# Editing a minibinder against a Fusobacterium protein

Target, a protein annotated as phosphatidylinositol-4-phosphate 5-kinase (possibly one domain of it): MKKIFIFILLFSFNTIYAFKTNKELTEYYQKIENKLTEEIHKIPKNIDKNEIKKEKKEFREGTPELTYYRKDGYLYAFDNKTDFLKAIFKLNSAGETEGPAITYYEDEKILSTLYLSPLGKQGYWTFYYRNGNIERKCPFYNDIENGIRETFYSNGKIREKISFKDDIENGRTILYYENGNIRESYFYKNGKKDGEVIKYYPNGKIALKGKLKNDIEDGSFEYYDENGNIEKKLIFKDGKILENK

Starting minibinder, 93 residues: MLLAYLFSLKGRRMTRRERELQRRARRLFRRARRLFRQLRRTGGNGPNSAEIRRQIEEIAAELGLPPDVTFEELILYQVFMEEALVDFADDDD

Folding the sequences together gives this model.
């Protein structure tokens, strides 16, 4: 009886991840993003805190102190010290977080937006610089980061693209220079660098090609000058040089 | 306590071990939320309610939260913990 129940839960969990294709996952994220965009403008920000019963929680040392309360299907959280609104979460009729959420900087600029279901984070959790430009977009399916995380420079240009599977780096990662050129490209396998690595100069030319296995240099590493000419070649085995130029 | 440690990392780039701890915290929050939803499905009076409440209290203790933690507090805590942590792929300049 217990073994069957555990198997069903594990199977359902695994089926959810095996069920989604990259196309279906992307379409799901777009659907959630559209809902977030539409619903976020409906969140009331102005509330009369004096008319609402507050519940104050003293958290353990080293965690935030918050005052929070509910009004009209929303959960509002305030910083105890400054009384600034830190976050607003939509609630469903059962009192669970379901719908849009916003978090704020202390100067009332938007820090992040996200969408929640009772199973947790859904779609992109988007973080913003104080200037309103996106800092990063983290893709979640049922509270698990799955898909491509994008991070950005404060000027709005792409900084990083990181592939995640089941909360762990897995697949291609690309880093960019602030000028928009690729800085580095490599692969993760279950949280460790494994596969081809290519580094570039800011001018877009290749500076280094090689391979990593389990975070360790393996095989031929080719180094180039800024004009695209090979400068040297090293052969690595388990991170140690076997033979150089 | 796990959450207090993770909040102490605010503004610092995490090591691989610290990212593992963040992922563990995320799993604990997910498990606690699933347990709360089980309680809700039975109105809090199902045959396993006492055991489910005990498991929630165990998770709360591991996270460093009070035993009377609520569903809302779990979401707030998780969101603010993950918001505080920096996790860029870029190691160097």
């Amino acid at each position: 009886m217990k073994k069957i129940f555990i198997f069903i839960l594990l199977f359902s969990f695994n089926t959810i991840y095996a069920f989604k294709t990259n196309k279906e996952l992307t379409e799901y994220y777009q659907k959630i993003e559209n809902k977030l965009t539409e619903e976020i403008h409906k969140i009331p920000k102005n509330i009369d805190k004096n008319e609402i019963k507050k519940e104050k929680k003293e958290f353990r040392e080293g965690t935030p102190e918050l005052t929070y309360y509910r009004k009209d299907g929303y959960l509002y959280a305030f910083d105890n010290k400054t009384d600034f609104l830190k976050a607003i979460f939509k609630l469903n009729s059962a009192g669970e977080t379901e719908g849009p959420a916003i978090t704020y900087y202390e100067d009332e600029k938007i820090l992040s937006t996200l969408y929640l279901s009772p199973l947790g984070k859904q779609g992109y959790w988007t973080f913003y610089y104080r200037n309103g430009n996106i800092e990063r977009k983290c893709p979640f399916y049922n509270d698990i980061e799955n898909g491509i995380r994008e991070t950005f420079y404060s000027n709005g240009k792409i900084r990083e693209k990181i592939s995640f599977k089941d909360d762990i780096e897995n697949g291609r990662t690309i880093l960019y220079y602030e000028n928009g050129n690729i800085r580095e490209s490599y692969f993760y396998k279950n949280g460790k660098k494994d596969g081809e690595v290519i580094k570039y100069y800011p001018n877009g030319k290749i500076a280094l090609k090689g391979k990593l296995k389990n975070d360790i240099e393996d095989g031929s590493f080719e180094y180039y000058d800024e004009n695209g000419n090979i400068e040297k070649k090293l052969i690595f085995k388990d991170g140690k040089i076997l033979e150089n130029k | 306590m796990l959450l207090a440690y993770l909040f102490s990392l605010k503004g610092r780039r995490m090591t691989r071990r610290e990212r593992e701890l963040q992922r563990r915290a995320r799993r604990l929050f997910r498990r606690a939320r699933r347990l709360f939803r089980q309680l809700r499905r039975t109105g809090g009076n199902g045959p396993n309610s006492a055991e489910i409440r005990r498991q929630i209290e165990e998770i709360a203790a591991e996270l460093g939260l009070p035993p009377d933690v609520t569903f809302e507090e779990l979401i707030l805590y998780q969101v603010f913990m993950e918001e505080a942590l920096v996790d860029f792929a870029d190691d160097d300049d």

The site spans the target's strands and adjoining loops, from nonpolar residues such as Leu66, Phe89 and Trp125 to charged ones such as Asp143, Arg149 and Glu169. The binder meets it mainly with helix 2, helix 4 and its C-terminal tail. All structures, and all verdicts on binding, are computed rather than measured.

Each mutant is made from the current lead and compared with it, beginning with the starting design.

## F7D + R30L + R40M

Problem: What follows from these edits in helices 1 and 2?

Solution: Binding is predicted to be greatly impaired, so the lead stays. Asp7 loses phenylalanine's packing on target Thr63 and Pro64, and Met40 leaves target Glu96. Leu30 touches target Asp167 but cannot keep arginine's salt bridge to it or hydrogen bond to the target's Asp143 backbone. The pose shifts, and no single edit can be blamed.

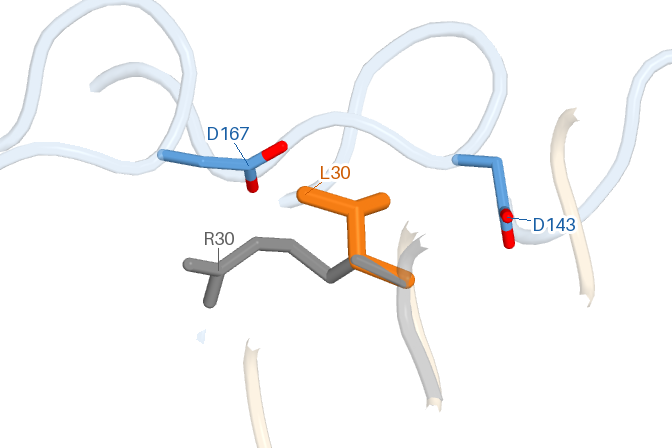
R30L near target Asp143 and Asp167, with the old side chain gray, the new one orange and target residues blue. These views use one predicted model apiece and draw its polar contacts as dashes; the text goes by what most predictions agree on, which may be fewer bonds.

## R30K + E82Y + E83T

Problem: How does this mutant of helices 2 and 4 fare?

Solution: It is predicted to impair binding severely and is dropped. Lys30 keeps the salt bridge to target Asp167 but loses target Asp143 and Ile144. Tyr82 gains packing on target Phe127 while giving up a salt bridge to target Lys121, and Thr83 lacks the hydrogen bond to target Thr103. The lost polar contacts may together explain the shifted pose.

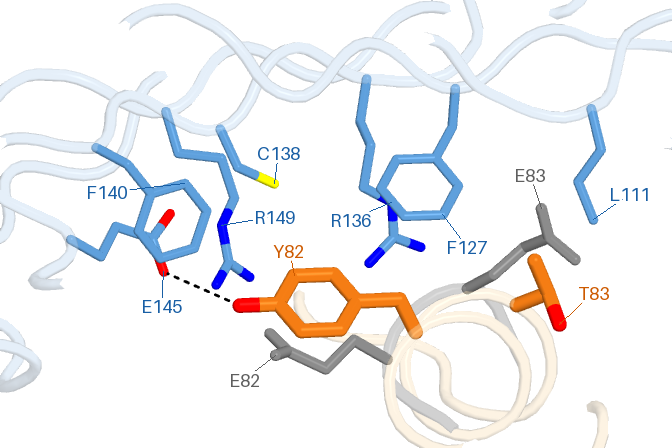
E82Y + E83T with target Leu111, Phe127 and Arg136.

## A4R + F80L + E82M

Problem: What happens with one edit in helix 1 and two in helix 4?

Solution: Predicted binding is much impaired, and the lead is unchanged. Phe80 rests on target Leu66, Lys86 and Ala87, whereas the smaller Leu80 meets only target Pro64 in a shifted pose. Met82 trades the target's Lys121 for its Phe127, and Arg4 finds no lasting partner. Lost aromatic bulk is one plausible cause.

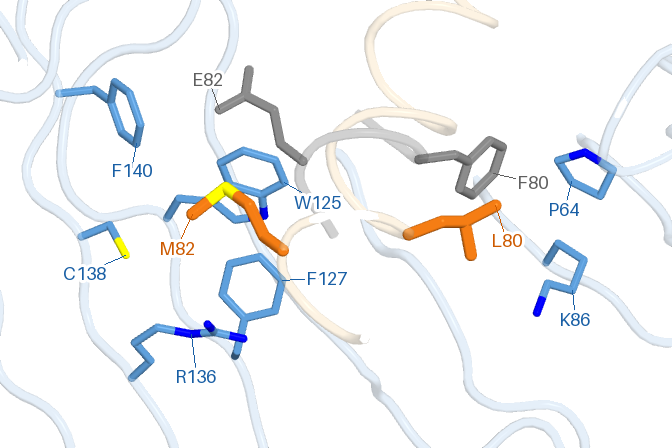
F80L + E82M with target Pro64, Lys86, Trp125 and Phe127.

## F71Y

Problem: Does a hydroxyl on this helix 4 ring matter?

Solution: Yes, it is predicted to impair binding, so Phe71 stays. Phenylalanine lies against target Glu96, while tyrosine only grazes target Thr97. The hydroxyl probably displaces the ring without finding a compensating partner.

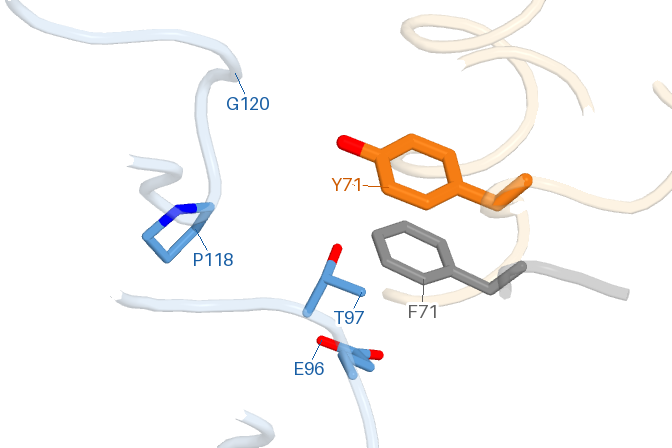
F71Y with target Glu96, Thr97 and Pro118.

## A89R

Problem: What does arginine do at this tail position?

Solution: It is predicted to improve binding, and the mutant becomes the current lead. Arg89 keeps alanine's backbone hydrogen bond to target Glu160 and packing on target Ile162. It adds a salt bridge to target Glu169 and a hydrogen bond to target Tyr188. These gains apparently outweigh the like charge of nearby target Arg149.

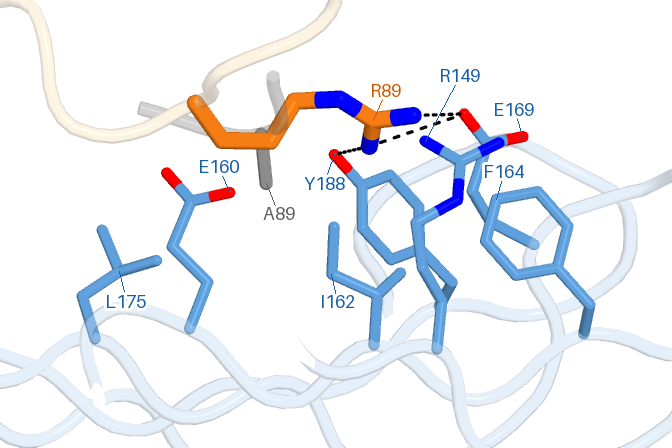
A89R with target Arg149, Glu160, Ile162, Glu169 and Tyr188.

## R16S

Problem: What is the effect of shortening this helix 2 side chain?

Solution: Predicted binding is essentially unchanged, and the lead keeps Arg16. Serine loses the salt bridge to target Asp215, which suggests that this pair contributes little, as is common when water competes for both charges.

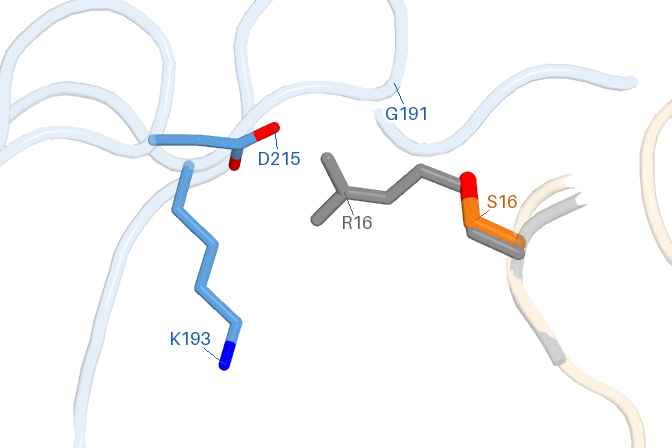
R16S with target Gly191, Lys193 and Asp215.

## E72N + Y77M + E83D

Problem: How does helix 4 respond to these edits?

Solution: Together they are predicted to improve binding, and all three join Arg89 in the current lead. Asn72 exchanges a salt bridge to target Arg70 for hydrogen bonds to the target backbone at Gly95 and Thr97. Met77 loses tyrosine's hydrogen bond to the target's Pro64 backbone but packs on target Phe59, Pro64 and Leu66. Asp83 keeps the hydrogen bond to target Thr103 and adds one to target Ser112. Shorter polar side chains may fit better here, though the credit cannot be divided.

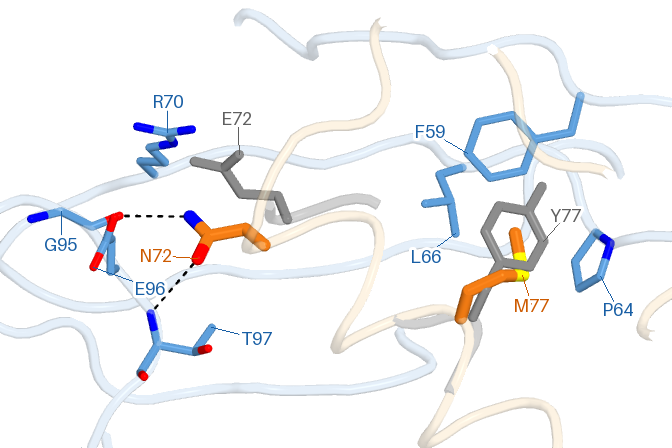
E72N + Y77M with target Phe59, Pro64, Leu66, Arg70, Gly95 and Thr97.

## R34M

Problem: What comes of removing this charge from helix 2?

Solution: The edit is predicted to be neutral and is not kept. Neither arginine nor methionine touches the target consistently, so there seems little to gain or lose.

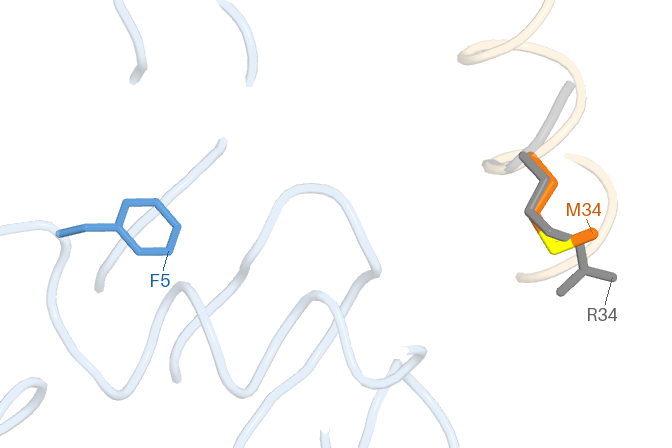
R34M with target Phe5.

## R33I + Q38A + F88R

Problem: What results from editing helix 2 and the tail together?

Solution: Binding is predicted to stay about level, and the lead stands. Ile33 swaps a salt bridge to target Asp143 for packing on target Leu119, while position 38 makes no steady contact either way. Arg88 stays against like-charged target Arg159 but loses phenylalanine's packing on target Glu135, Thr151 and Glu160. Either the lost contacts matter little or new ones offset them.

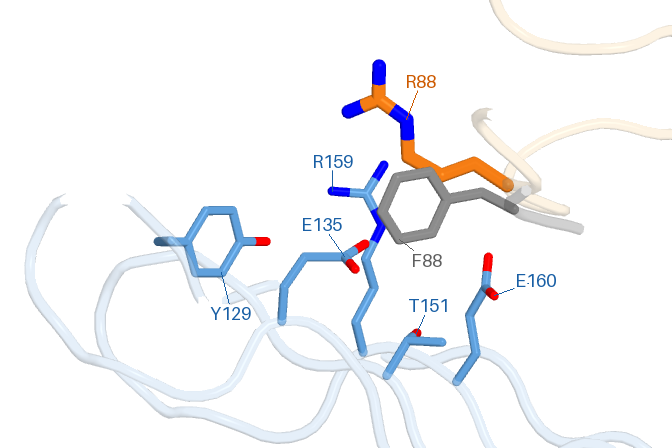
F88R with target Glu135, Thr151, Arg159 and Glu160.

## L65K + N72Q + E73P

Problem: How do these edits in and just before helix 4 fare?

Solution: They are predicted to impair binding drastically and are discarded. In the lead, Leu65 touches target Phe59, Asn72 bonds to the target backbone, and Glu73 pairs with target Lys57 and Tyr68. The mutant cannot be placed reliably, so its contacts are unknown. Proline may distort the helix as well as removing a charge.

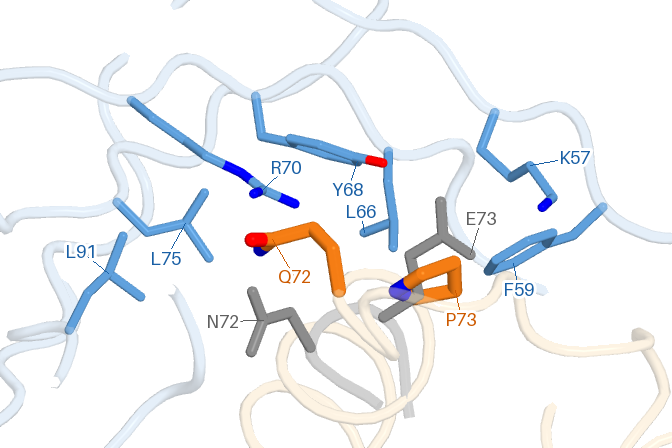
N72Q + E73P laid onto the earlier pose, with target Lys57, Tyr68 and Leu75.

## M1R + N72K + D90E

Problem: What happens when both ends of the binder change along with helix 4?

Solution: A large impairment of binding is predicted, leaving the lead in place. The pose shifts, and Lys72 pairs with target Glu58 instead of bonding to the target's Gly95 and Thr97. Glu90 loses aspartate's links to target Arg159, Glu160 and Leu175, and Arg1 has no stable partner. Side-chain length may matter at 72 or 90, but neither is tested alone.

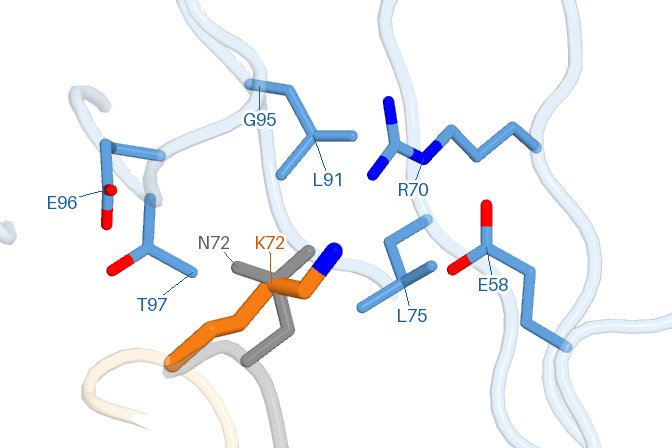
N72K with target Glu58, Gly95 and Thr97.

## R30E + R34G + F71Y

Problem: What does this mutant of helices 2 and 4 do?

Solution: It is predicted to impair binding sharply and is set aside. Glu30 puts a negative charge beside target Asp167, where arginine makes a salt bridge. Gly34 touches nothing steadily but may loosen the helix. Tyr71, unfavorable alone in an earlier lead, again leaves target Glu96. Charge repulsion probably adds to that cost.

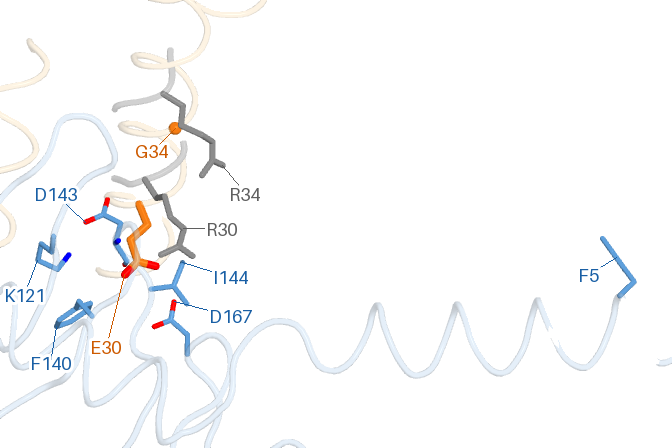
R30E + R34G with target Asp143, Ile144 and Asp167.

## R16Y + L85Q + F88W

Problem: What is the effect of two new aromatic rings and a glutamine?

Solution: The prediction is impaired binding, so the lead holds. Tyr16 moves from target Asp215 to target Gly191 and Lys192, and position 85 still only brushes target Arg136. In the shifted pose, Trp88 keeps none of phenylalanine's packing. Since the Arg88 mutant tolerates losing much of that packing, tryptophan's bulk may be the difficulty.

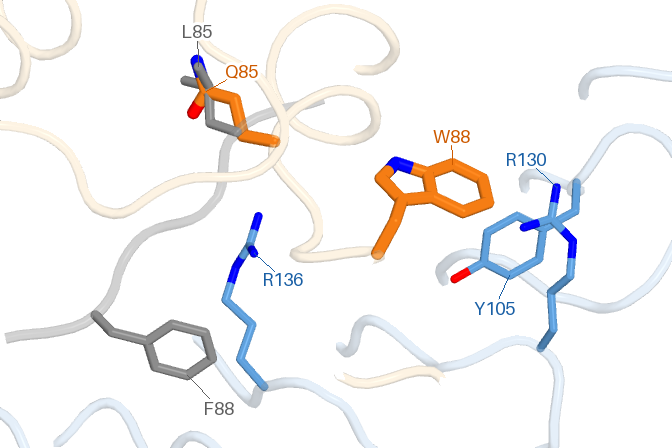
L85Q + F88W with target Tyr105, Arg130 and Arg136.

## M77V

Problem: How does a smaller, branched side chain do here in helix 4?

Solution: No clear change in binding is predicted, and Met77 is retained. Valine loses target Phe59 but still covers target Pro64 and Leu66, which appears to be enough.

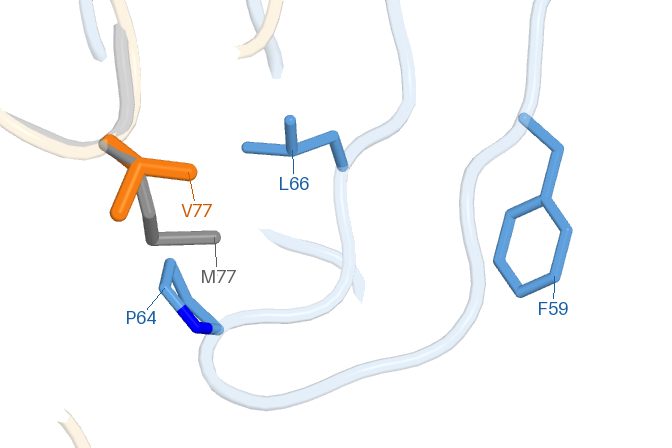
M77V with target Phe59, Pro64 and Leu66.

## D83P

Problem: What does proline do late in helix 4?

Solution: This edit is predicted to impair binding, so Asp83 remains. The hydrogen bonds to target Thr103 and Ser112 disappear, along with packing on target Leu111. Proline also lacks a backbone NH, so helix distortion may contribute.

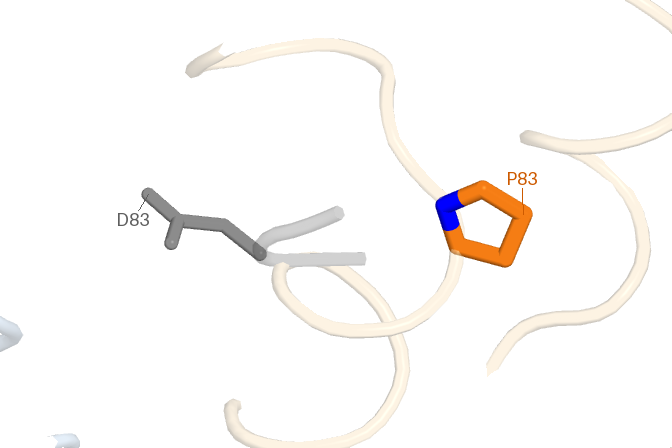
D83P, with no target residue close enough to be drawn.

## E73D

Problem: Does the length of this helix 4 acid matter?

Solution: Hardly: predicted binding is preserved, and the lead keeps Glu73. Aspartate still forms the salt bridge to target Lys57 and the hydrogen bond to target Tyr68, suggesting that the carboxylate matters more than its reach.

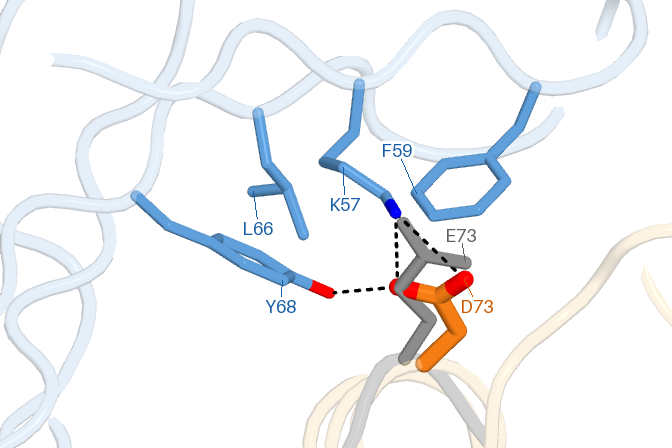
E73D with target Lys57, Phe59, Leu66 and Tyr68.

## The final design

The best design carries E72N + Y77M + E83D + A89R and is predicted to bind far better than the start, with a confidently modelled interface.

Final sequence: MLLAYLFSLKGRRMTRRERELQRRARRLFRRARRLFRQLRRTGGNGPNSAEIRRQIEEIAAELGLPPDVTFNELILMQVFMEDALVDFRDDDD

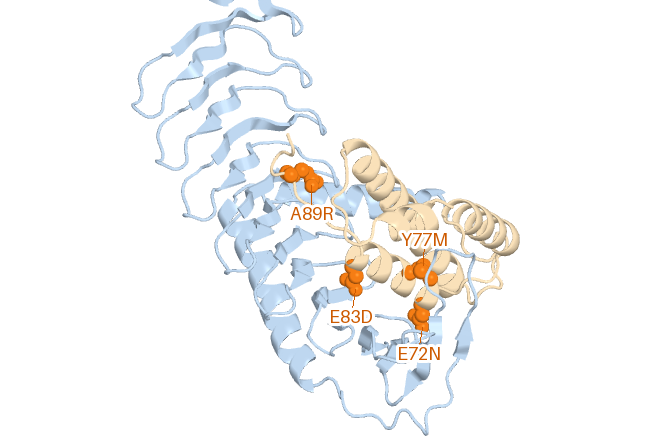
The final complex, with the target pale blue, the binder pale orange and the side chains of E72N + Y77M + E83D + A89R as orange spheres.

## What this target wants

The predictions favor a helix 4 that lays nonpolar side chains on the target's strands and loops: binder Leu76, Val79 and Phe80, with methionine or valine at 77 and phenylalanine at 71. Around them they favor binder Asn72 for the target's Gly95 and Thr97 backbone, Asp83 for target Thr103 and Ser112, and either acid at 73 for target Lys57 and Tyr68.

The target's acidic loops suit arginine, at binder position 89 for Glu169 and probably at 30 for Asp143 and Asp167. Binder Arg16 and Arg34 appear replaceable.

The predictions argue against tyrosine at binder position 71 and proline at 83. With less certainty, because these edits come only in groups, they also discourage replacing binder Phe7, Arg30, Phe80 or Glu82, lengthening Asn72 or Asp90, and placing proline at 73 or tryptophan at 88.